# A Nanobody on a Helical Repeat Protein: Substitutions at the Interface

The target is a tetratricopeptide repeat protein from Alphaproteobacteria; the sequence shown may be one domain of it. Repeats of this family are built from paired helices and commonly mediate contacts between proteins. The binder is a nanobody, a single antibody domain with three variable loops, CDR1 to CDR3. The structures and effects described here are computed, not measured: they are likely, but unverified.

Target sequence: MAGRKKLDLKREHRKSTRQLAVLNRDLAAKMILLASQTGDTSPLIQAVDALQKADELFSTESTPRELVEIRQALAETLHMLGKTQDDVEALEKSIESYRSAITLASLLGDDKMRNDLKKNYAKARDLLAKKSPNVSVLGAA

Starting binder sequence: DVQLQESGGGLVQAGGSLRLSCAASGSILDFFIVGWWRQAPGKEREFVARILSDGDILLADSVKGRFTISIDSAENTLALQMNRLKPEDTAVYYCFAFRRRAYWGQGTQVTVSS

Co-folded model of the target and the binder:
């Protein structure tokens, strides 16, 4: 394939990948809203799945800011799911996603975002400690 | 996987200049973030500067107007030009790059004498 055609195909693939990542992000937002409106937590499971797909897609084809937003949303959704279902595994995954988002915000030099994420991370860590006192979580305690 | 190597550190008088370079084993333009952090003795690591893949540059307030960050795509290096150096700039300077995960160099010492 000619070099110009190969570059055009690569650009089209990146555009398609980004469009799919955005679709999954938007689906997750809709599922989170649905859970809030109905009080039913089952849509949060679908939101987590969509956010995980968006994370995979954004991590190869996106700007770092979008990836921070996805990992923040994933952490918040897993926090909500863990809280409402007494799900220790979801809280552990929430903490991991917060740590990843905090690291990325730090590399971006966004102190406000990093500090805001740390506050929410602390809430999730404290909840995990309350529900599972035998599990030690690294970080402030 | 990706290896980063800093060079250009050393001892310099206050008011002087140094230029740090960071060589990457892969293409530096493939990363979403490239940048510099520093760590002074007994202190936490401090953000210095970074460039995003879209060319957006951010410098820490403490170095604005004195430091310049750039990419030399021909040499495949990230550079930090440090002018009007102060004793408080004394630190080990680390290059970092991010794509999927962060990569760090070993660091290069910068010492600014009064």
């Amino acid at each position: 394939m000619a070099g110009r055609k190969k570059l055009d195909l690569k650009r089209e693939h990146r555009k398609s990948t980004r469009q799919l990542a955005v679709l999954n992000r938007d689906l997750a937002a809709k599922m989170i809203l649905l859970a809030s409106q109905t009080g039913d937590t089952s849509p949060l499971i679908q939101a987590v799945d969509a956010l995980q797909k968006a994370d995979e897609l954004f991590s190869t084809e996106s700007t770092p800011r979008e990836l921070v937003e996805i990992r923040q949303a994933l952490a918040e959704t897993l926090h909500m799911l863990g809280k409402t279902q007494d799900d220790v595994e979801a809280l552990e995954k929430s903490i991991e996603s917060y740590r990843s988002a905090i690291t990325l915000a730090s590399l971006l030099g966004d102190d406000k975002m990093r500090n805001d994420l740390k506050k929410n991370y602390a809430k999730a860590r404290d909840l995990l400690a309350k529900k599972s006192p035998n599990v030690s979580v690294l970080g402030a305690a | 996987d990706v290896q980063l190597q800093e060079s250009g550190g050393g001892l310099v008088q206050a008011g002087g200049s140094l230029r740090l370079s960071c060589a990457a084993s892969g293409s530096i333009l493939d990363f979403f973030i490239v940048g510099w952090w520093r760590q002074a003795p007994g202190k936490e690591r401090e953000f210095v500067a970074r460039i995003l893949s879209d060319g957006d540059i951010l410098l820490a307030d403490s170095v604005k107007g004195r430091f310049t960050i750039s990419i030399d795509s021909a040499e495949n290096t990230l550079a930090l030009q440090m002018n009007r150096l102060k004793p408080e700039d004394t630190a080990v300077y680390y290059c970092f790059a991010f794509r999927r995960r962060a990569y760090w160099g070993q660091g290069t010492q910068v010492t600014v004498s009064s």

Both chains are numbered sequentially from the first residue shown, so binder positions do not follow antibody numbering schemes.

In the starting model, the nanobody sits on a largely greasy surface formed by target helix residues P64, L67, L104, L107 and L108, bordered by the polar loop residues T60, S62 and T63 and by G109. From CDR1, F32 covers S59, T60 and P64, while I33 reaches P64, L107 and L108. In CDR2, the side chain of R50 hydrogen-bonds to the backbone of L108, L52 rests on L108, and L58 on G109. In CDR3, F96 meets L107, and F98 lies against L67, L104 and L107. Framework residues W37, F47 and W104 touch S106, G109 and L107. This design is the first parent sequence.

## 1. F32L, R50N and L58F

This candidate combines F32L in CDR1 with R50N and L58F in CDR2, and is predicted to weaken binding greatly. The parent sequence is retained. F32 had covered S59, T60 and P64, R50 had bonded to the backbone of L108, and L58 had touched G109. The model cannot place any of the three replacements reliably. Losing arginine's long, charged side chain may contribute, but the substitutions cannot be judged separately.

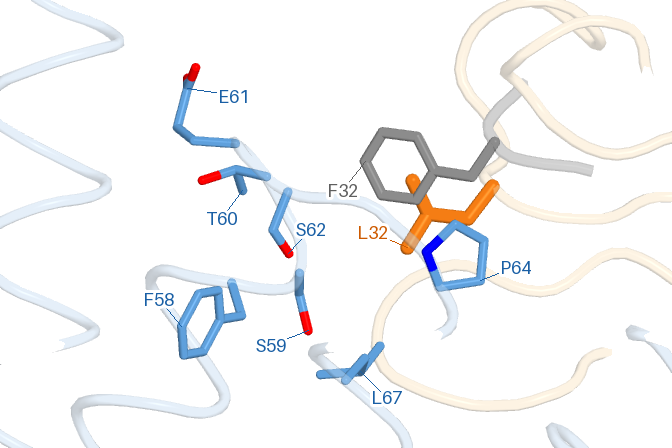
Close-up of F32L, with the old side chain in gray, the new one in orange and target residues including S59, T60 and P64 in blue. Only one of the repeated predictions is pictured each time, with dashes for its possible hydrogen bonds; some don't hold up in repeat predictions, and the text doesn't count them.

## 2. F98I

F98I, a single CDR3 substitution, is expected to weaken binding by a large margin, so the parent sequence stands. The phenylalanine lies against target leucines L67, L104 and L107; the isoleucine has no dependable modelled position. Both side chains are hydrophobic, so the likely cost is the flat aromatic ring, which a branched aliphatic chain cannot replace.

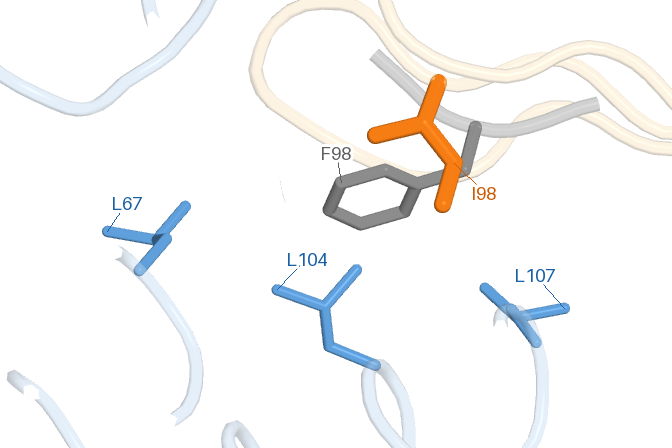
Close-up of F98I beside target residues L67, L104 and L107.

## 3. L58P

With L58P in CDR2, predicted binding is much weaker, and the parent sequence does not change. L58 rests on G109 of the target, whereas the position of P58 is uncertain in the model. Proline is short and rigid, and probably cannot follow the surface as a flexible side chain can.

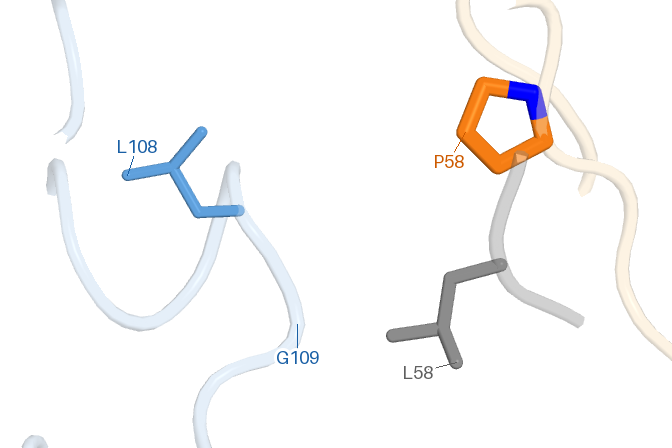
Close-up of L58P beside target residues L108 and G109.

## 4. F96W

F96W enlarges an aromatic residue of CDR3, and the model predicts a large loss of binding. The parent sequence is kept. F96 sits on L107 of the target, but W96 cannot be placed there with confidence. Aromatic character is preserved, so the greater bulk of tryptophan is the more plausible problem.

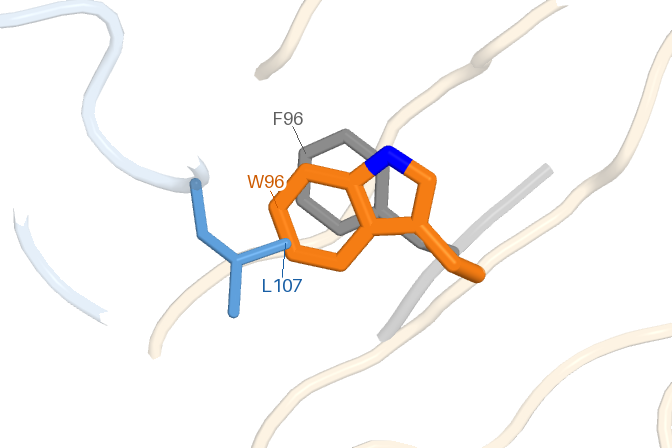
Close-up of F96W beside target residue L107.

## 5. L52A, F96L and R100K

Here L52A in CDR2 joins F96L and R100K in CDR3; together they are predicted to weaken binding, and the parent sequence remains. L52 had rested on L108 and F96 on L107, while R100 lay loosely near E56, S59, T60 and R71. None of the new side chains has a trustworthy position. Two of the substitutions shrink hydrophobic groups, which may matter, though the model does not divide the loss among the three.

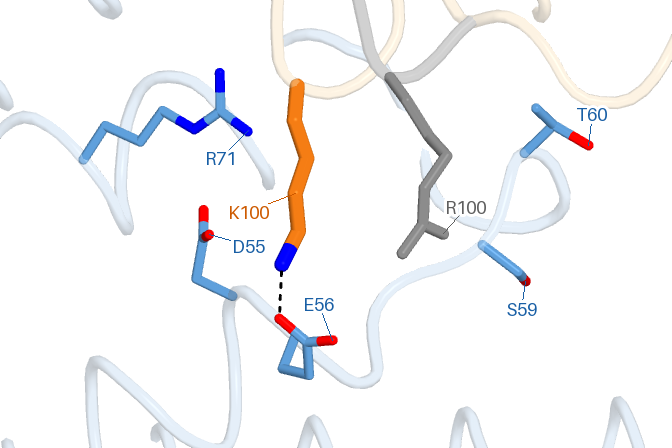
Close-up of R100K near target residues E56, S59, T60 and R71.

## 6. R100N

R100N, alone in CDR3, is predicted to weaken binding, and the parent sequence is not replaced. R100 makes only light contact with E56, S59, T60 and R71; N100 is shorter and keeps a slight touch on S59 alone. Asparagine is polar but uncharged, so a lost attraction to the acidic E56 is one possible reason.

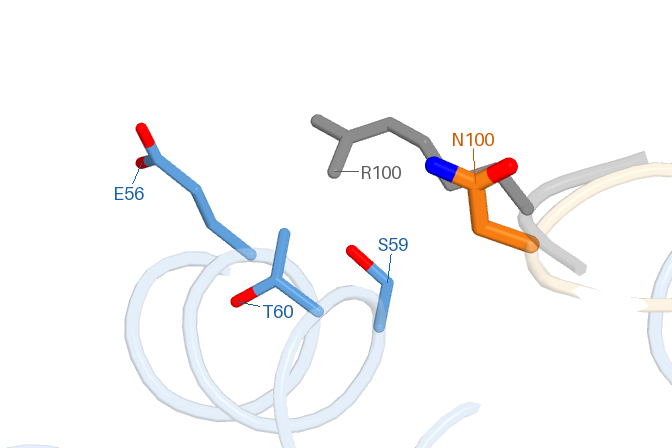
Close-up of R100N near target residues E56, S59 and T60.

## 7. F32Y, R100S and A102G

This candidate carries F32Y in CDR1 with R100S and A102G in CDR3. Much weaker binding is predicted, leaving the parent sequence in place. F32 had covered S59, T60 and P64, R100 had lain near E56 and its neighbors, and A102 had grazed L107. All three new residues are poorly defined in the model. Loss of the positive charge at position 100 may again play a part, but nothing here isolates it.

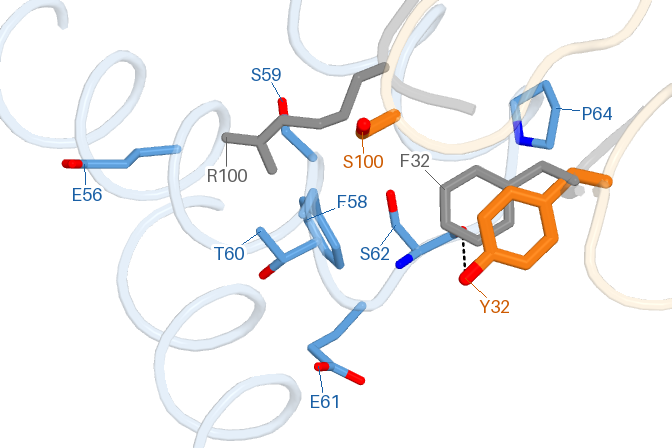
Close-up of F32Y and R100S near target residues E56, S59, T60 and P64.

## 8. F98L

F98L replaces the CDR3 phenylalanine with leucine, and binding is predicted to fall sharply. The parent sequence holds. The ring of F98 lies on L67, L104 and L107, while L98 finds no well-defined place. As with isoleucine, greasiness is kept and aromaticity is lost, which suggests that this leucine-lined surface favors a ring here.

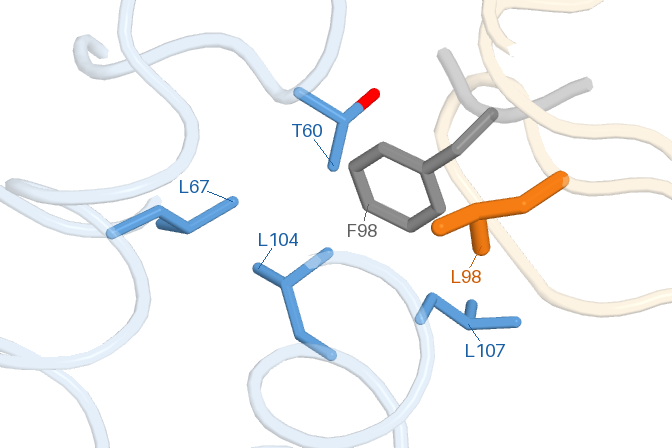
Close-up of F98L beside target residues L67, L104 and L107.

## 9. F32L, I33V and L52Y

F32L and I33V in CDR1 are combined with L52Y in CDR2, and the model expects a large weakening of binding. The parent sequence is unchanged. F32 had met S59, T60 and P64, I33 had bridged P64, L107 and L108, and L52 had rested on L108. The new residues cannot be positioned confidently. Smaller hydrophobic groups in CDR1 may fill the surface less well, but the effect belongs to the whole set.

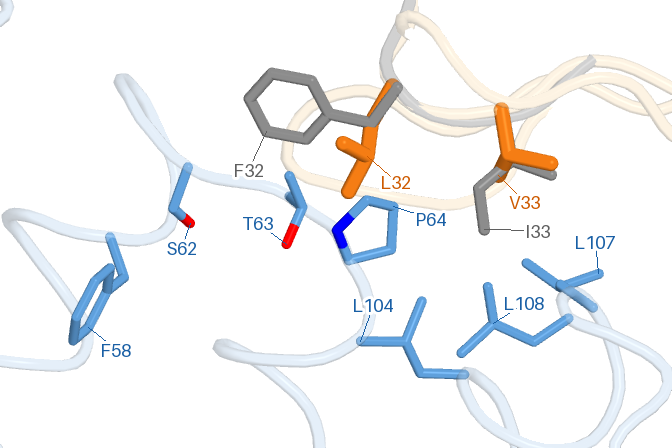
Close-up of F32L and I33V, laid onto the earlier design's pose, near target residues P64, L104, L107 and L108.

## 10. L58K

L58K puts a lysine in CDR2 and is predicted to strengthen binding; this candidate becomes the parent sequence. Like L58 before it, K58 rests on G109 of the target, so the contact itself does not account for the gain. A plausible reason is that lysine's long, flexible chain can cover the glycine while its charged end remains in water.

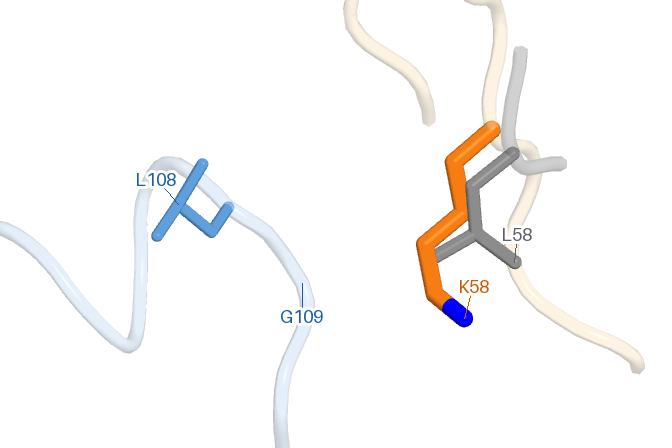
Close-up of L58K beside target residues L108 and G109.

## 11. F98Y

F98Y adds a hydroxyl group to the CDR3 ring, and stronger binding is predicted. The candidate is carried forward as the parent sequence, alongside K58. F98 had lain on L67, L104 and L107; Y98 keeps L104 and L107 but gives up L67. The contacts alone do not explain the improvement. Tyrosine does retain the aromatic ring that isoleucine and leucine lack, and its polar group may suit the edge of the site.

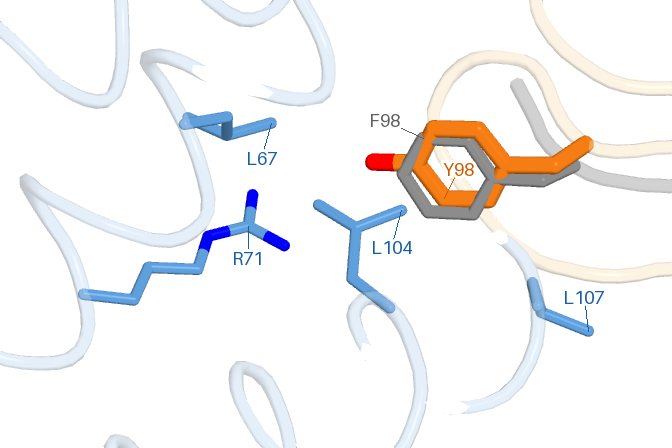
Close-up of F98Y near target residues L67, R71, L104 and L107.

## 12. A102V

A102V, in CDR3, is predicted to leave binding about the same, and the parent sequence is retained. A102 only grazes L107, while the larger V102 rests against it more fully. The added hydrophobic contact brings no clear predicted benefit, and the model does not show why.

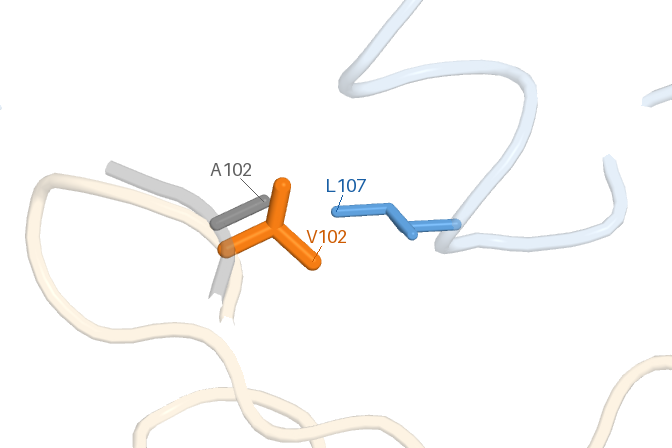
Close-up of A102V beside target residue L107.

## 13. R50M

R50M removes a charge from CDR2, and predicted binding drops severely. The parent sequence stays. The side chain of R50 hydrogen-bonds to the backbone of L108 and also lies against that residue, despite sitting close to the like-charged R65. M50 has no reliable position. Methionine is long enough to be greasy cover but cannot make arginine's hydrogen bond, which probably outweighs any relief from repulsion.

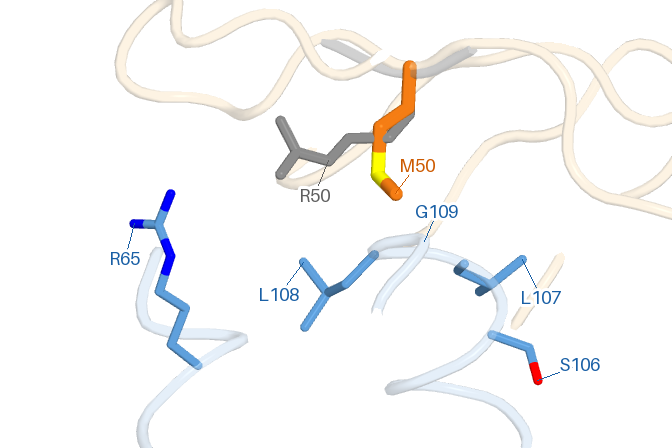
Close-up of R50M, laid onto the earlier design's pose, near target residues R65, L107 and L108.

## 14. I33L

With I33L in CDR1, the model predicts weaker binding, so the parent sequence persists. L33 touches the same target residues as I33: P64, L107 and L108. Elsewhere, the hydrogen bond between binder S53 and target S62 disappears. The two side chains are equal in size and greasiness, so their different branching may shift the loops slightly.

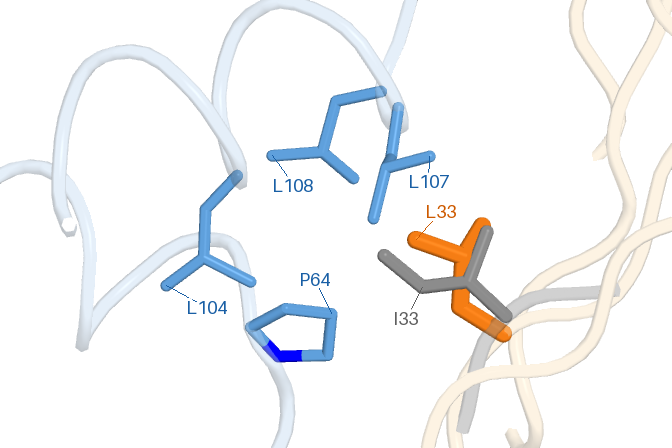
Close-up of I33L beside target residues P64, L104, L107 and L108.

## 15. F32L, L52T and S53N

F32L in CDR1 is paired with L52T and S53N in CDR2, and the combination is predicted to strengthen binding. It becomes the parent sequence. F32, which by now lay on E61 and S62, gives way to L32, with only light contact near S59, S62, P64 and L67. T52 moves from L108 to P64, and the side chain of N53 hydrogen-bonds to the backbone of S62, where S53 had bonded to S62 itself. D54 now meets T63, and Y98 gains a hydrogen bond to R71. Better polar matching along the loop may be the reason, but the three substitutions share the credit.

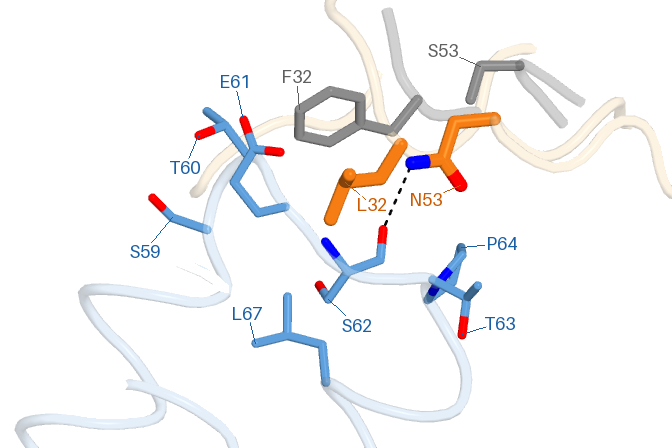
Close-up of F32L and S53N near target residues S59, E61, S62 and P64.

## 16. L32V, I33V and R50F

This candidate joins L32V and I33V in CDR1 to R50F in CDR2. A large loss of binding is predicted, and the parent sequence is kept. V32 rests on P64, but V33 no longer reaches L107 and L108. F50 still covers L108 without the hydrogen bond to its backbone. W37 gains L107, while N53, D54 and K58 lose their contacts with S62, T63 and G109. The missing polar contacts probably matter, though no single substitution can be blamed.

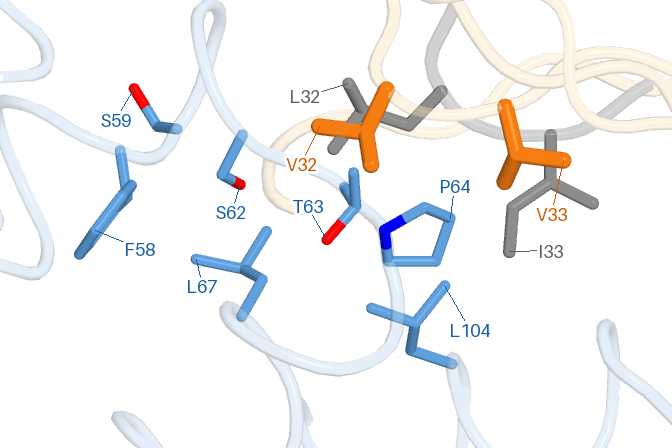
Close-up of L32V and I33V near target residues S62, P64, L67 and L104.

## 17. L32P

L32P, a lone substitution in CDR1, is predicted to weaken binding greatly, and the parent sequence stands. L32 only brushes S59, S62, P64 and L67, whereas P32 lies firmly on P64. The contact therefore does not explain the loss; proline's rigidity may instead disturb the shape of the loop.

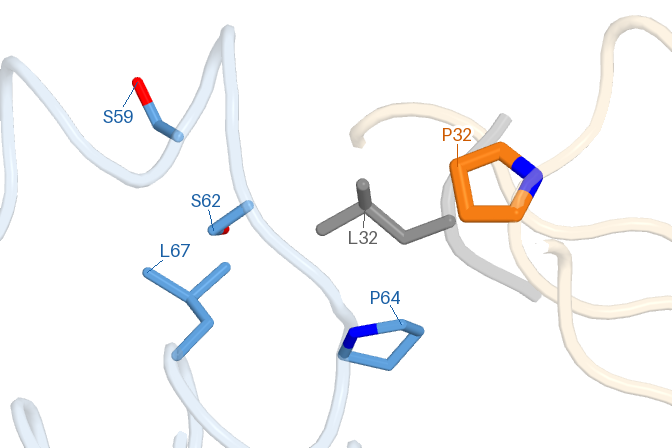
Close-up of L32P near target residues S59, S62, P64 and L67.

## 18. R50V, N53S and R100G

R50V and N53S in CDR2 accompany R100G in CDR3, and much weaker binding is predicted. The parent sequence is not replaced. V50 still touches L108 but loses the hydrogen bond to its backbone; S53 only skims S62 and P64, without N53's bond to the S62 backbone; and G100 has no lasting contact where R100 had hydrogen-bonded to S59. Three polar side chains are cut back at once, a likely cause whose shares cannot be separated.

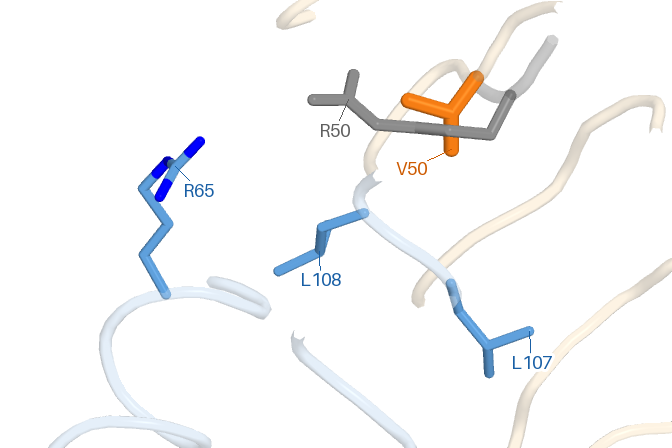
Close-up of R50V near target residues R65, L107 and L108.

## The best design

The best design overall is the candidate with F32L, L52T and S53N, which also carries L58K and F98Y. It is predicted to bind far more strongly than the starting design, and its modelled interface is confident.

Final binder sequence: DVQLQESGGGLVQAGGSLRLSCAASGSILDFLIVGWWRQAPGKEREFVARITNDGDIKLADSVKGRFTISIDSAENTLALQMNRLKPEDTAVYYCFAYRRRAYWGQGTQVTVSS

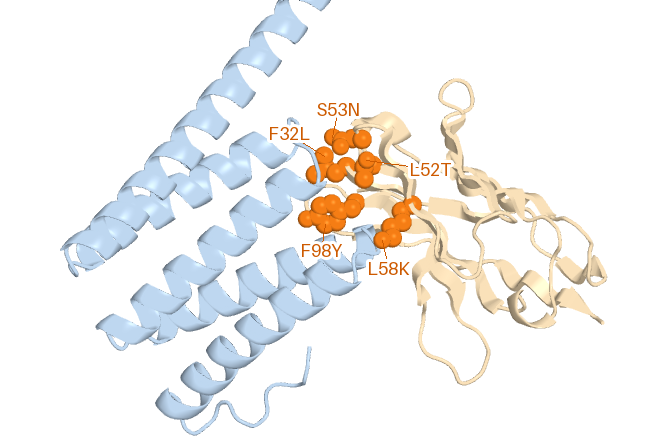
The whole final complex, with the target in pale blue, the binder in pale orange and the side chains that differ from the start as orange spheres.

## What this target wants from a binder

The predictions favor a greasy center with well-placed polar groups around it. At position 98, an aromatic ring suits L104 and L107, and tyrosine is preferred to phenylalanine; isoleucine and leucine are best avoided. Position 96 favors phenylalanine over the bulkier tryptophan, and position 33 favors isoleucine over leucine, even where the contacts look alike.

Position 50 calls for arginine, whose side chain can hydrogen-bond to the backbone of L108; every replacement tried there is predicted to cost binding, although only methionine was tested alone. Arginine also looks preferable at position 100, near S59 and E56, with asparagine the one replacement tested singly. At position 58, lysine over G109 is favored above leucine, and proline is disfavored.

Leucine at 32, threonine at 52 and asparagine at 53 work well as a set beside S62 and P64, but their separate merits are unknown, and leucine at 32 also appeared in combinations predicted to do badly. Proline at 32 is best avoided. Position 102 seems tolerant of alanine or valine. Framework residues W37, F47 and W104 also line the interface, but no substitutions there were examined.